# Reading an Antibody Interface, One Variant at a Time

The target is an amidohydrolase-related domain-containing protein from a Dehalococcoidia bacterium.

Target sequence: MIIEWNAHMFSTDTKRYPFHDKATYIPKPESQSSHPLDEYIARMKKYEIDRAVLVHPEPYGDDHTLALDCVAERPDLFKTTALFYPKDPHAPDKLRTLVKSNQEAIVAFRFHAHEEQRTYLESFKTQMLRNCGKLQVISD

Starting antibody Fv, VH and VL, each chain numbered sequentially from its first residue: VH: EVQLEESGPELVKPGASVKISCKASGYLDRRVVINWLRQKPGQGLEWIGWVNKGFKGYNEKFKDKATLTADTSSSIVYMHLSSLTSDDNAVYFCTRRDYRDNSDYWGEGTLLTVSS VL: DILMTQTPLSLPVSLGDQASISCRSSQSYRYLFRRNYFEWYLQKPGQSPTLLIYKASNRYSGVPDRFSGSGSGTDFTLKISRVEAEDLGVYYCFQDLNNKSTFGAGTKLEVK

Structure prediction before any mutation:
Amino acid sequence: MIIEWNAHMFSTDTKRYPFHDKATYIPKPESQSSHPLDEYIARMKKYEIDRAVLVHPEPYGDDHTLALDCVAERPDLFKTTALFYPKDPHAPDKLRTLVKSNQEAIVAFRFHAHEEQRTYLESFKTQMLRNCGKLQVISD
Amino acid sequence: EVQLEESGPELVKPGASVKISCKASGYLDRRVVINWLRQKPGQGLEWIGWVNKGFKGYNEKFKDKATLTADTSSSIVYMHLSSLTSDDNAVYFCTRRDYRDNSDYWGEGTLLTVSS
Amino acid sequence: DILMTQTPLSLPVSLGDQASISCRSSQSYRYLFRRNYFEWYLQKPGQSPTLLIYKASNRYSGVPDRFSGSGSGTDFTLKISRVEAEDLGVYYCFQDLNNKSTFGAGTKLEVK
């Protein structure tokens, strides 16, 4: 069994999957697809990859709609990471809501963080371990 | 609670233009999409176009007929319709869609009558 | 361009009957299993349309469990297990894909 952990998905559908206002970059047009899940599944077959963890891309920010739609379509193949902004005062509630509603789909989360955000991250990690158990925090 | 308030009925002459408004309660951001549609008497629904904070798109059929704009500070979206004929007689709807929670709200519609 | 072909265009029923409405998308390839972009709407006489089913099979809030959606690829079906008087009206299939939206022509559900 081969499991990939480096799959980014970008869609050309900017109506349904808009990039976040805080995006630090916009992906190149050739990295965006009208059918990114179908293209990735075809690549998995070509390289004999059995399952993958989608790495939720920073340009979507804390809007995980594309990644979650992909996991929901093929939960047998995919899980996903999540991303949050630690300085967002609503980030703890957003994370609780997301994990409660999608516990089987989300395997890890990361924060887009600077040095000053590490203290907040440790407090948030403690709160999450009380609620969820096995989720991993991935720092930048 | 989310509500959509469309501007009132319009009666216009052939060749004129009209601007229909849609005021959404709450905040407009890139996640919230306002669609415009029309329904001619006794006919089905036709999608005209969409707008959010920063982007918009059109049905090719309407690209020379309709222009969508948004005032995000007031949460009002406008549809300007030009060169009106009796073929444009319809009820025009705005809708509000949020794909994260799939919430979907429709205005009551704006009746447009182009007199012959 | 995407075409949404809805059948039948008129569906006369007796109250209490099962009803089934079909919709086919003309799109040429299987795009994200299209279930995520497929919806059903009901327009009752004199009212705005209301969402019934999103993502092919999920009932919208307040929609009775006698409504069910199914299908994948290009072929989708709405079923009503026991038609009630408040179910009468025009049903539209809808696809929201690649920054574009398309409605089917509608199916009028009416009493025989």

Everything here is computed, structures and binding effects alike; none of these antibodies has been made or tested in a laboratory.

## 1. VL F33L

Q: F33 sits in CDR-L1 of VL, where its ring rests against L37 and E73 of the target. Should I expect F33L to boost binding?

A: Yes, a boost is likely, and a clear one. In the model, L33 keeps L37 and E73 and adds contact with the target's D69 and C70. A plausible reason is that the smaller, nonpolar leucine settles better into this patch than the bulky ring. The mutation is carried forward, so the best design so far now has L33 in VL.

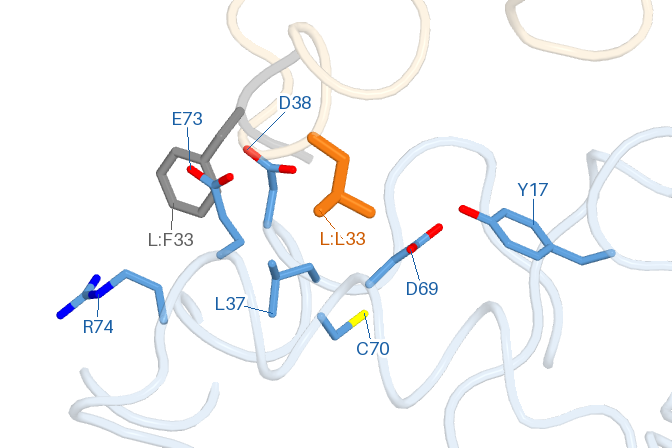
Close-up of VL F33L, with the old side chain in gray, the new one in orange and target residues Y17, L37, D38, D69, C70, E73 and R74 in blue. In every panel, a dashed line is a polar contact in that particular model; some don't hold up in repeat predictions, and the text doesn't count them.

## 2. VH Y99E and R100T, with VL L33Y

Q: In CDR-H3, Y99 lies against K15 and R16 of the target, and R100 lies against D63. In CDR-L1, L33 covers L37, D69, C70 and E73. Is there any binding benefit from changing all three, with Y99E, R100T and L33Y?

A: None. The combination is a liability, with a large predicted loss. E99 forms a salt bridge with the target's R16, but T100 finds no lasting partner and Y33 only grazes S11 and E73. The whole pose shifts, and VL L32 loses its backbone H-bond to D38. One new charge pair probably cannot repay so much lost contact, though the variant does not show which mutation costs most. The best design so far is unchanged.

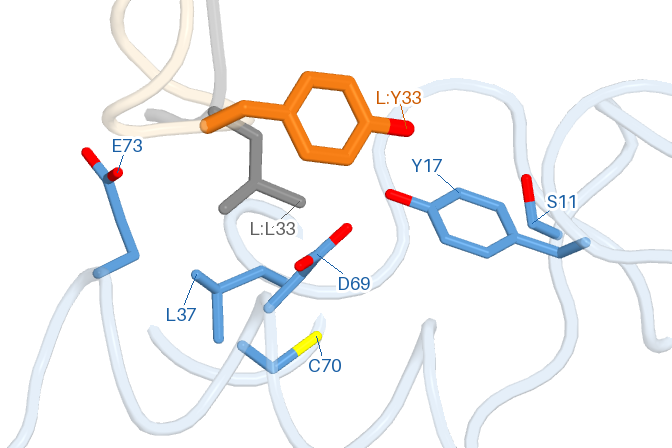
Close-up of VL L33Y, with target residues S11, Y17, L37, D69, C70 and E73.

## 3. VH W50Y and Y99V, with VL L33Y

Q: W50 in CDR-H2 stacks against the target's K15, Y99 in CDR-H3 covers K15 and R16, and L33 in CDR-L1 fills the patch around L37 and C70. Relative to the best design so far, would W50Y, Y99V and L33Y together be expected to raise or lower binding to the target?

A: Lower it, most likely, by a clear margin. Y50 still rests on K15, but V99 makes only slight contact with K15 and R16. Y33 leaves its old patch, and its side chain forms an H-bond to the backbone of S34. The pose shifts again: VH F55 gains contact with T14 and F19, while VL L32 loses its backbone H-bond to D38. Valine is smaller than tyrosine and has no ring, which may explain the weaker cover at position 99, but the three effects cannot be separated. The variant is dropped.

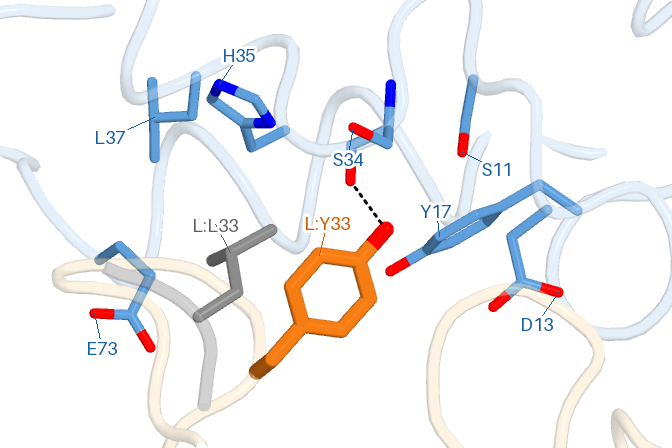
Close-up of VL L33Y, with target residues S11, D13, Y17, S34, H35, L37 and E73.

## 4. VL R30P

Q: R30, in CDR-L1, has only a marginal contact with D38 of the target. Should I expect R30P to boost binding?

A: No, expect no change. P30 has the same marginal contact with D38. Elsewhere the model trades small items: VL Y37 gains an H-bond to the target's Y17, while VL L33 loses its contact with C70. R30 was contributing little, so there was probably little to lose. The mutation is not carried forward.

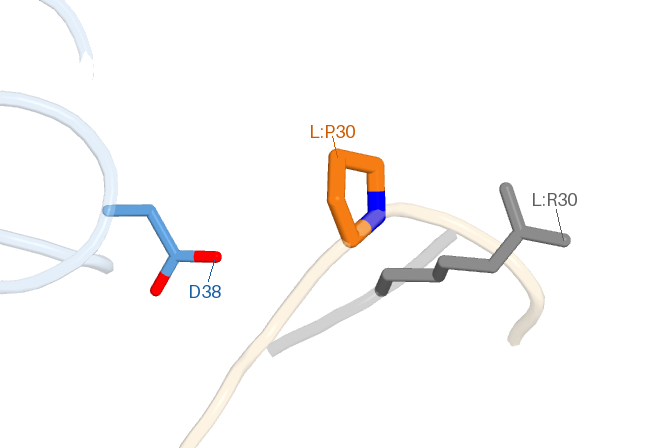
Close-up of VL R30P, with target residue D38.

## 5. VL L33R

Q: L33 in CDR-L1 touches L37, D69, C70 and E73, a patch that mixes nonpolar and acidic target residues. Is there any binding benefit from L33R, which puts a positive charge there?

A: None. It's a liability, and the predicted drop is large. R33 keeps only a backbone H-bond to E73, and its side chain forms no salt bridge with either acid. Nearby, VL K55 loses its salt bridge with D69, and L32 loses its backbone H-bond to D38. Arginine is long and charged, so it is likely a poor substitute for a compact nonpolar side chain beside L37 and C70. L33 stays.

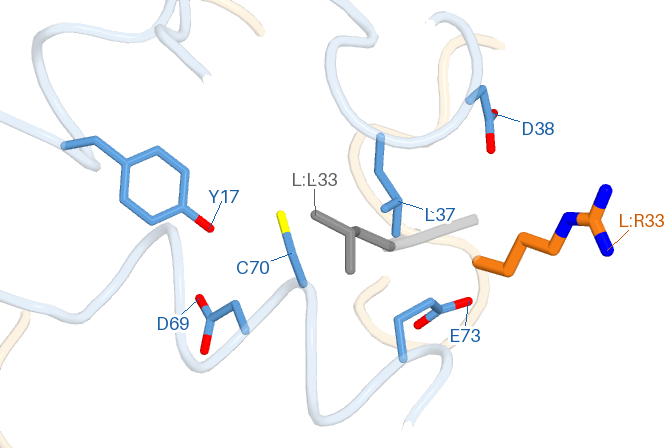
Close-up of VL L33R, with target residues Y17, L37, D38, D69, C70 and E73.

## 6. VH K53E, Y99E and R100Q

Q: K53 in CDR-H2 forms a salt bridge with the target's D21. In CDR-H3, Y99 covers K15 and R16, and R100 lies against D63. Relative to the best design so far, would K53E, Y99E and R100Q be expected to raise or lower binding to the target?

A: Lower it, most likely, and by a lot. E53 now places a negative charge near D21, which is also negative. E99 pairs with R16, but Q100 has no lasting contact. VH R30 also loses its salt bridge with D21. Repulsion at D21 is a likely contributor, though its share of the loss cannot be isolated. None of the three is kept.

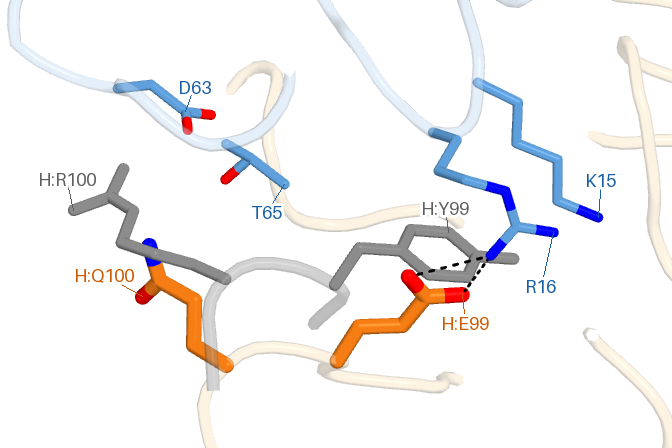
Close-up of VH Y99E and R100Q, with target residues K15, R16, D63 and T65.

## 7. VH R31N and Y99F, with VL Y31L

Q: R31 in CDR-H1 brushes P18 of the target, Y99 in CDR-H3 covers K15 and R16, and Y31 in CDR-L1 rests on H35. Should I expect R31N, Y99F and Y31L to boost binding?

A: No, expect a steep decline. The model does not settle on a reliable placement for this variant, so its new contacts cannot be read. Without them, neither the cause nor the responsible mutation can be named. The best design so far stands.

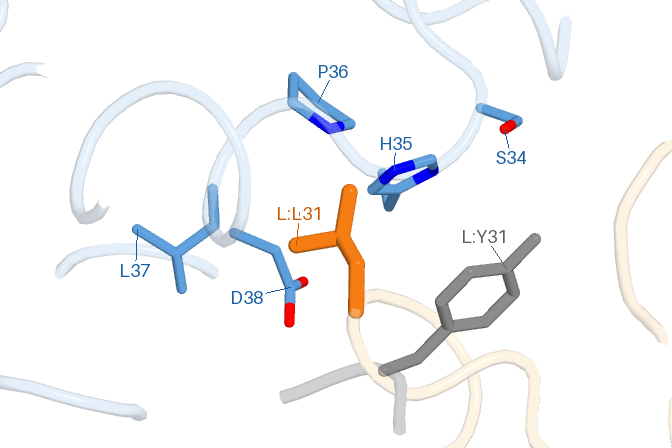
Close-up of VL Y31L, with the variant laid onto the earlier design's pose and target residues S34, H35, P36, L37 and D38.

## 8. VL L32V, N36W and D96N

Q: In CDR-L1, L32 touches L37, D38 and E73 and makes a backbone H-bond to D38, while N36 only skims R16 and D69. In CDR-L3, D96 forms salt bridges with K15 and R16 and a backbone H-bond to R16. Is there any binding benefit from L32V, N36W and D96N?

A: None. It's a liability, with a clear predicted loss. W36 gains a lot, touching L37, D69, C70 and E73 and forming an H-bond to E73, but L33 loses D69 and C70. V32 keeps D38 alone, and N96 keeps just an H-bond to K15. Asparagine has no charge to pair with K15 and R16, which probably hurts, though the three mutations were only modelled together. All are set aside.

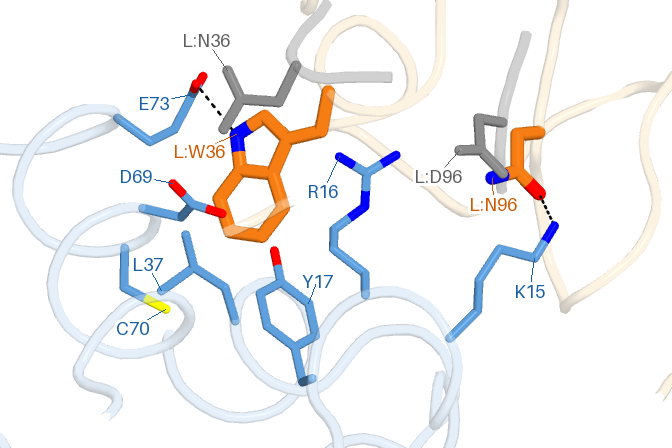
Close-up of VL N36W and D96N, with target residues K15, R16, Y17, L37, D69, C70 and E73.

## 9. VL N98E

Q: N98 in CDR-L3 makes a backbone H-bond to D13 of the target and touches S34. Relative to the best design so far, would N98E be expected to raise or lower binding to the target?

A: Neither; it would likely leave binding unchanged. E98 sits against D13, a pairing of like charges, and the backbone H-bond is gone. VL N99 also loses its H-bond to the backbone of T12. On the other side, VH W50 gains contact with T14, and VH N52 gains an H-bond to that residue's backbone. These gains may offset the poor charge match, but the contacts do not settle it. N98 is retained.

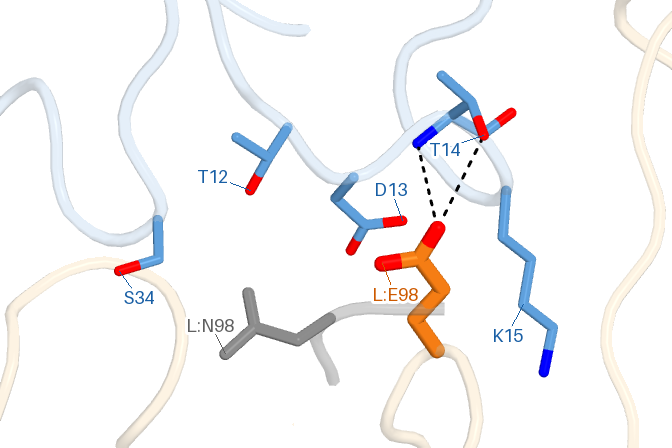
Close-up of VL N98E, with target residues T12, D13, T14, K15 and S34.

## 10. VL L33V

Q: L33 in CDR-L1 reaches L37, D69, C70 and E73. Should I expect L33V, a modest trim that stays nonpolar, to boost binding?

A: No, expect a decline, and a large one. V33 touches only D69 of the target. Valine is shorter than leucine, so it likely fails to reach the rest of the patch. Being nonpolar is evidently not enough here; size seems to matter too. L33 remains.

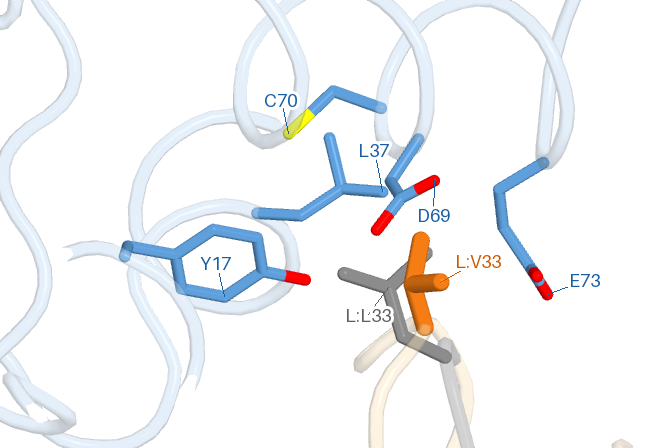
Close-up of VL L33V, with target residues Y17, L37, D69, C70 and E73.

## 11. VH V33L

Q: V33 in CDR-H1 rests on the target's K15. Is there any binding benefit from V33L, which enlarges that nonpolar side chain?

A: None. It's a liability, with a clear predicted loss. L33 in VH still rests on K15, so the local contact survives. The losses lie elsewhere: VH R30 gives up its salt bridge with D21 and its H-bond to the backbone of F19, and VL N98 gives up its backbone H-bond to D13. The larger side chain may push neighbors out of place. V33 is kept.

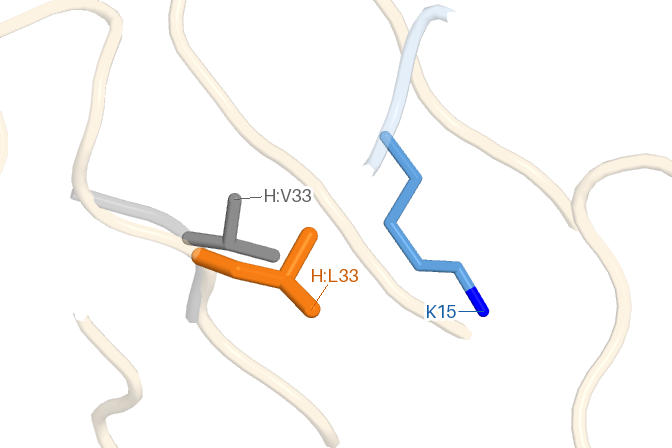
Close-up of VH V33L, with target residue K15.

## 12. VH F55E

Q: F55 in CDR-H2 has no lasting contact with the target. Relative to the best design so far, would F55E be expected to raise or lower binding to the target?

A: Raise it, most likely, by a clear margin. E55 forms an H-bond to T14, although VH R30 loses its H-bond to the backbone of F19. A polar side chain probably suits polar T14 better than an aromatic ring that had found no steady place. The mutation is carried forward, so the best design so far now combines VL F33L and VH F55E.

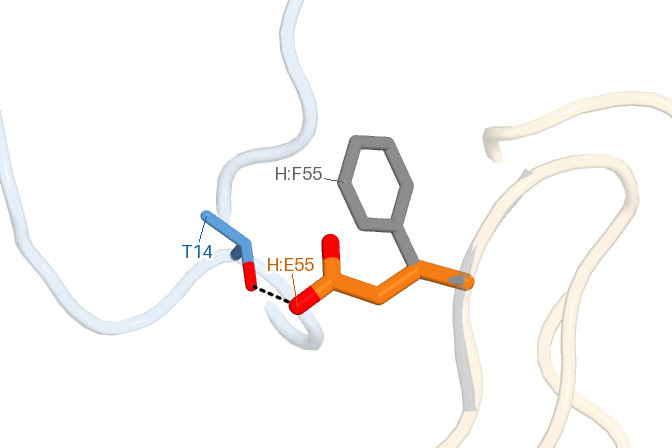
Close-up of VH F55E, with target residue T14.

## 13. VL Y37D

Q: Y37 in CDR-L1 lies against R16 of the target. Should I expect Y37D, which offers R16 a negative charge, to boost binding?

A: No, expect a clear decline. D37 does form a salt bridge with R16. However, VL L32 loses contact with D38 and E73, and L33 loses D69. The small charged side chain probably does not replace the broad cover of the tyrosine ring. Y37 stays.

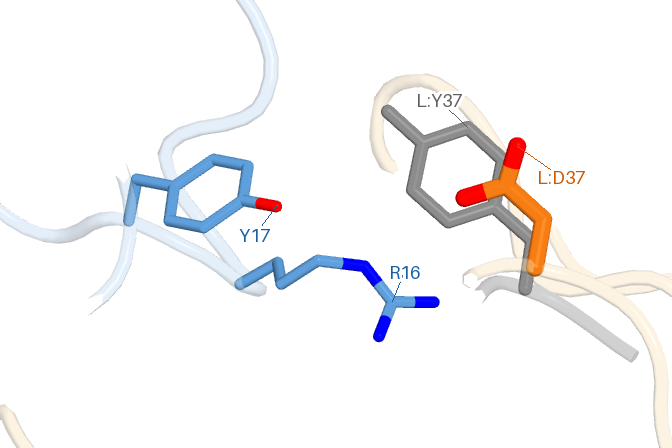
Close-up of VL Y37D, with target residues R16 and Y17.

## 14. VH V32A, with VL F38Y and N98Q

Q: V32 in CDR-H1 and F38 in CDR-L1 have no lasting contact with the target. N98 in CDR-L3 makes a backbone H-bond to D13 and touches S34. Is there any binding benefit from V32A, F38Y and N98Q?

A: Yes, a clear predicted benefit. A32 and Y38 still do not touch the target. Q98 keeps both earlier contacts, and its side chain adds H-bonds to T12 and to the backbone of S34. VH R31 also gains a salt bridge with D63, an H-bond to the backbone of R16 and contact with P18. Glutamine is longer than asparagine, which may help it reach more partners, but the credit cannot be divided among the three. All are carried forward.

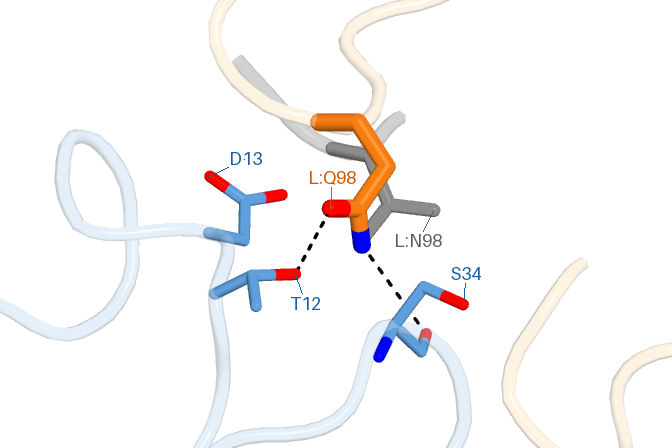
Close-up of VL N98Q, with target residues T12, D13 and S34.

## 15. VH Y99L

Q: Y99 in CDR-H3 covers K15 and R16 of the target. Relative to the best design so far, would Y99L be expected to raise or lower binding to the target?

A: Lower it, most likely, and by a lot. L99 touches R16 but loses K15. VH R100 also loses contact with D63, and R30 loses its contact with D21. Leucine lacks the aromatic ring that probably lets tyrosine cover both basic residues. Y99 is kept.

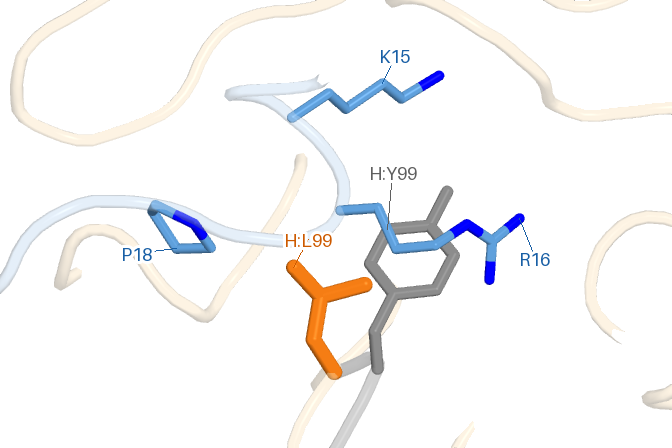
Close-up of VH Y99L, with target residues K15, R16 and P18.

## The overall best design

The overall best is the variant from question 14. It carries VH V32A and F55E with VL F33L, F38Y and N98Q, and is predicted to bind far better than the starting design.

Final sequence: VH: EVQLEESGPELVKPGASVKISCKASGYLDRRAVINWLRQKPGQGLEWIGWVNKGEKGYNEKFKDKATLTADTSSSIVYMHLSSLTSDDNAVYFCTRRDYRDNSDYWGEGTLLTVSS VL: DILMTQTPLSLPVSLGDQASISCRSSQSYRYLLRRNYYEWYLQKPGQSPTLLIYKASNRYSGVPDRFSGSGSGTDFTLKISRVEAEDLGVYYCFQDLQNKSTFGAGTKLEVK

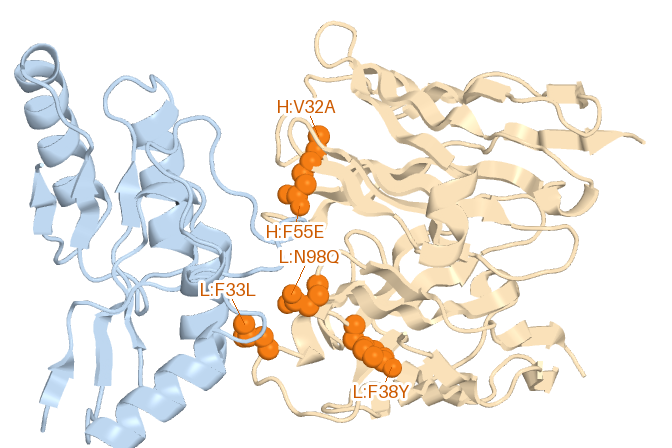
The whole final complex, with the target in pale blue, the binder in pale orange and the side chains that differ from the start as orange spheres.

## What this target wants from a binder

The predictions favor a leucine at VL 33, against the target's L37, D69, C70 and E73. Phenylalanine is weaker there, and valine and arginine are much weaker. Tyrosine appeared only in losing combinations.

At the basic pair K15 and R16, they favor tyrosine at VH 99 and VL 37. Leucine at VH 99 and aspartate at VL 37 both lose on their own. Glutamate, valine and phenylalanine at VH 99 also fared badly, but always alongside other mutations. VL D96 supplies a matching negative charge, and its loss was tested only in company. VH V33 seems best left small.

Around the target's acids, positive side chains look suitable: VH R30 and K53 at D21, VH R31 at D63 and VL K55 at D69. A negative charge near D21 is best avoided, though that evidence comes from a combination.

Near T12, D13, T14 and S34, polar side chains do well. Glutamate at VH 55 helps, and glutamine at VL 98 is promising but unproven alone. Glutamate at VL 98, beside D13, brings no gain.

The broader lesson is that a new salt bridge or H-bond does not guarantee better predicted binding if it costs contacts elsewhere.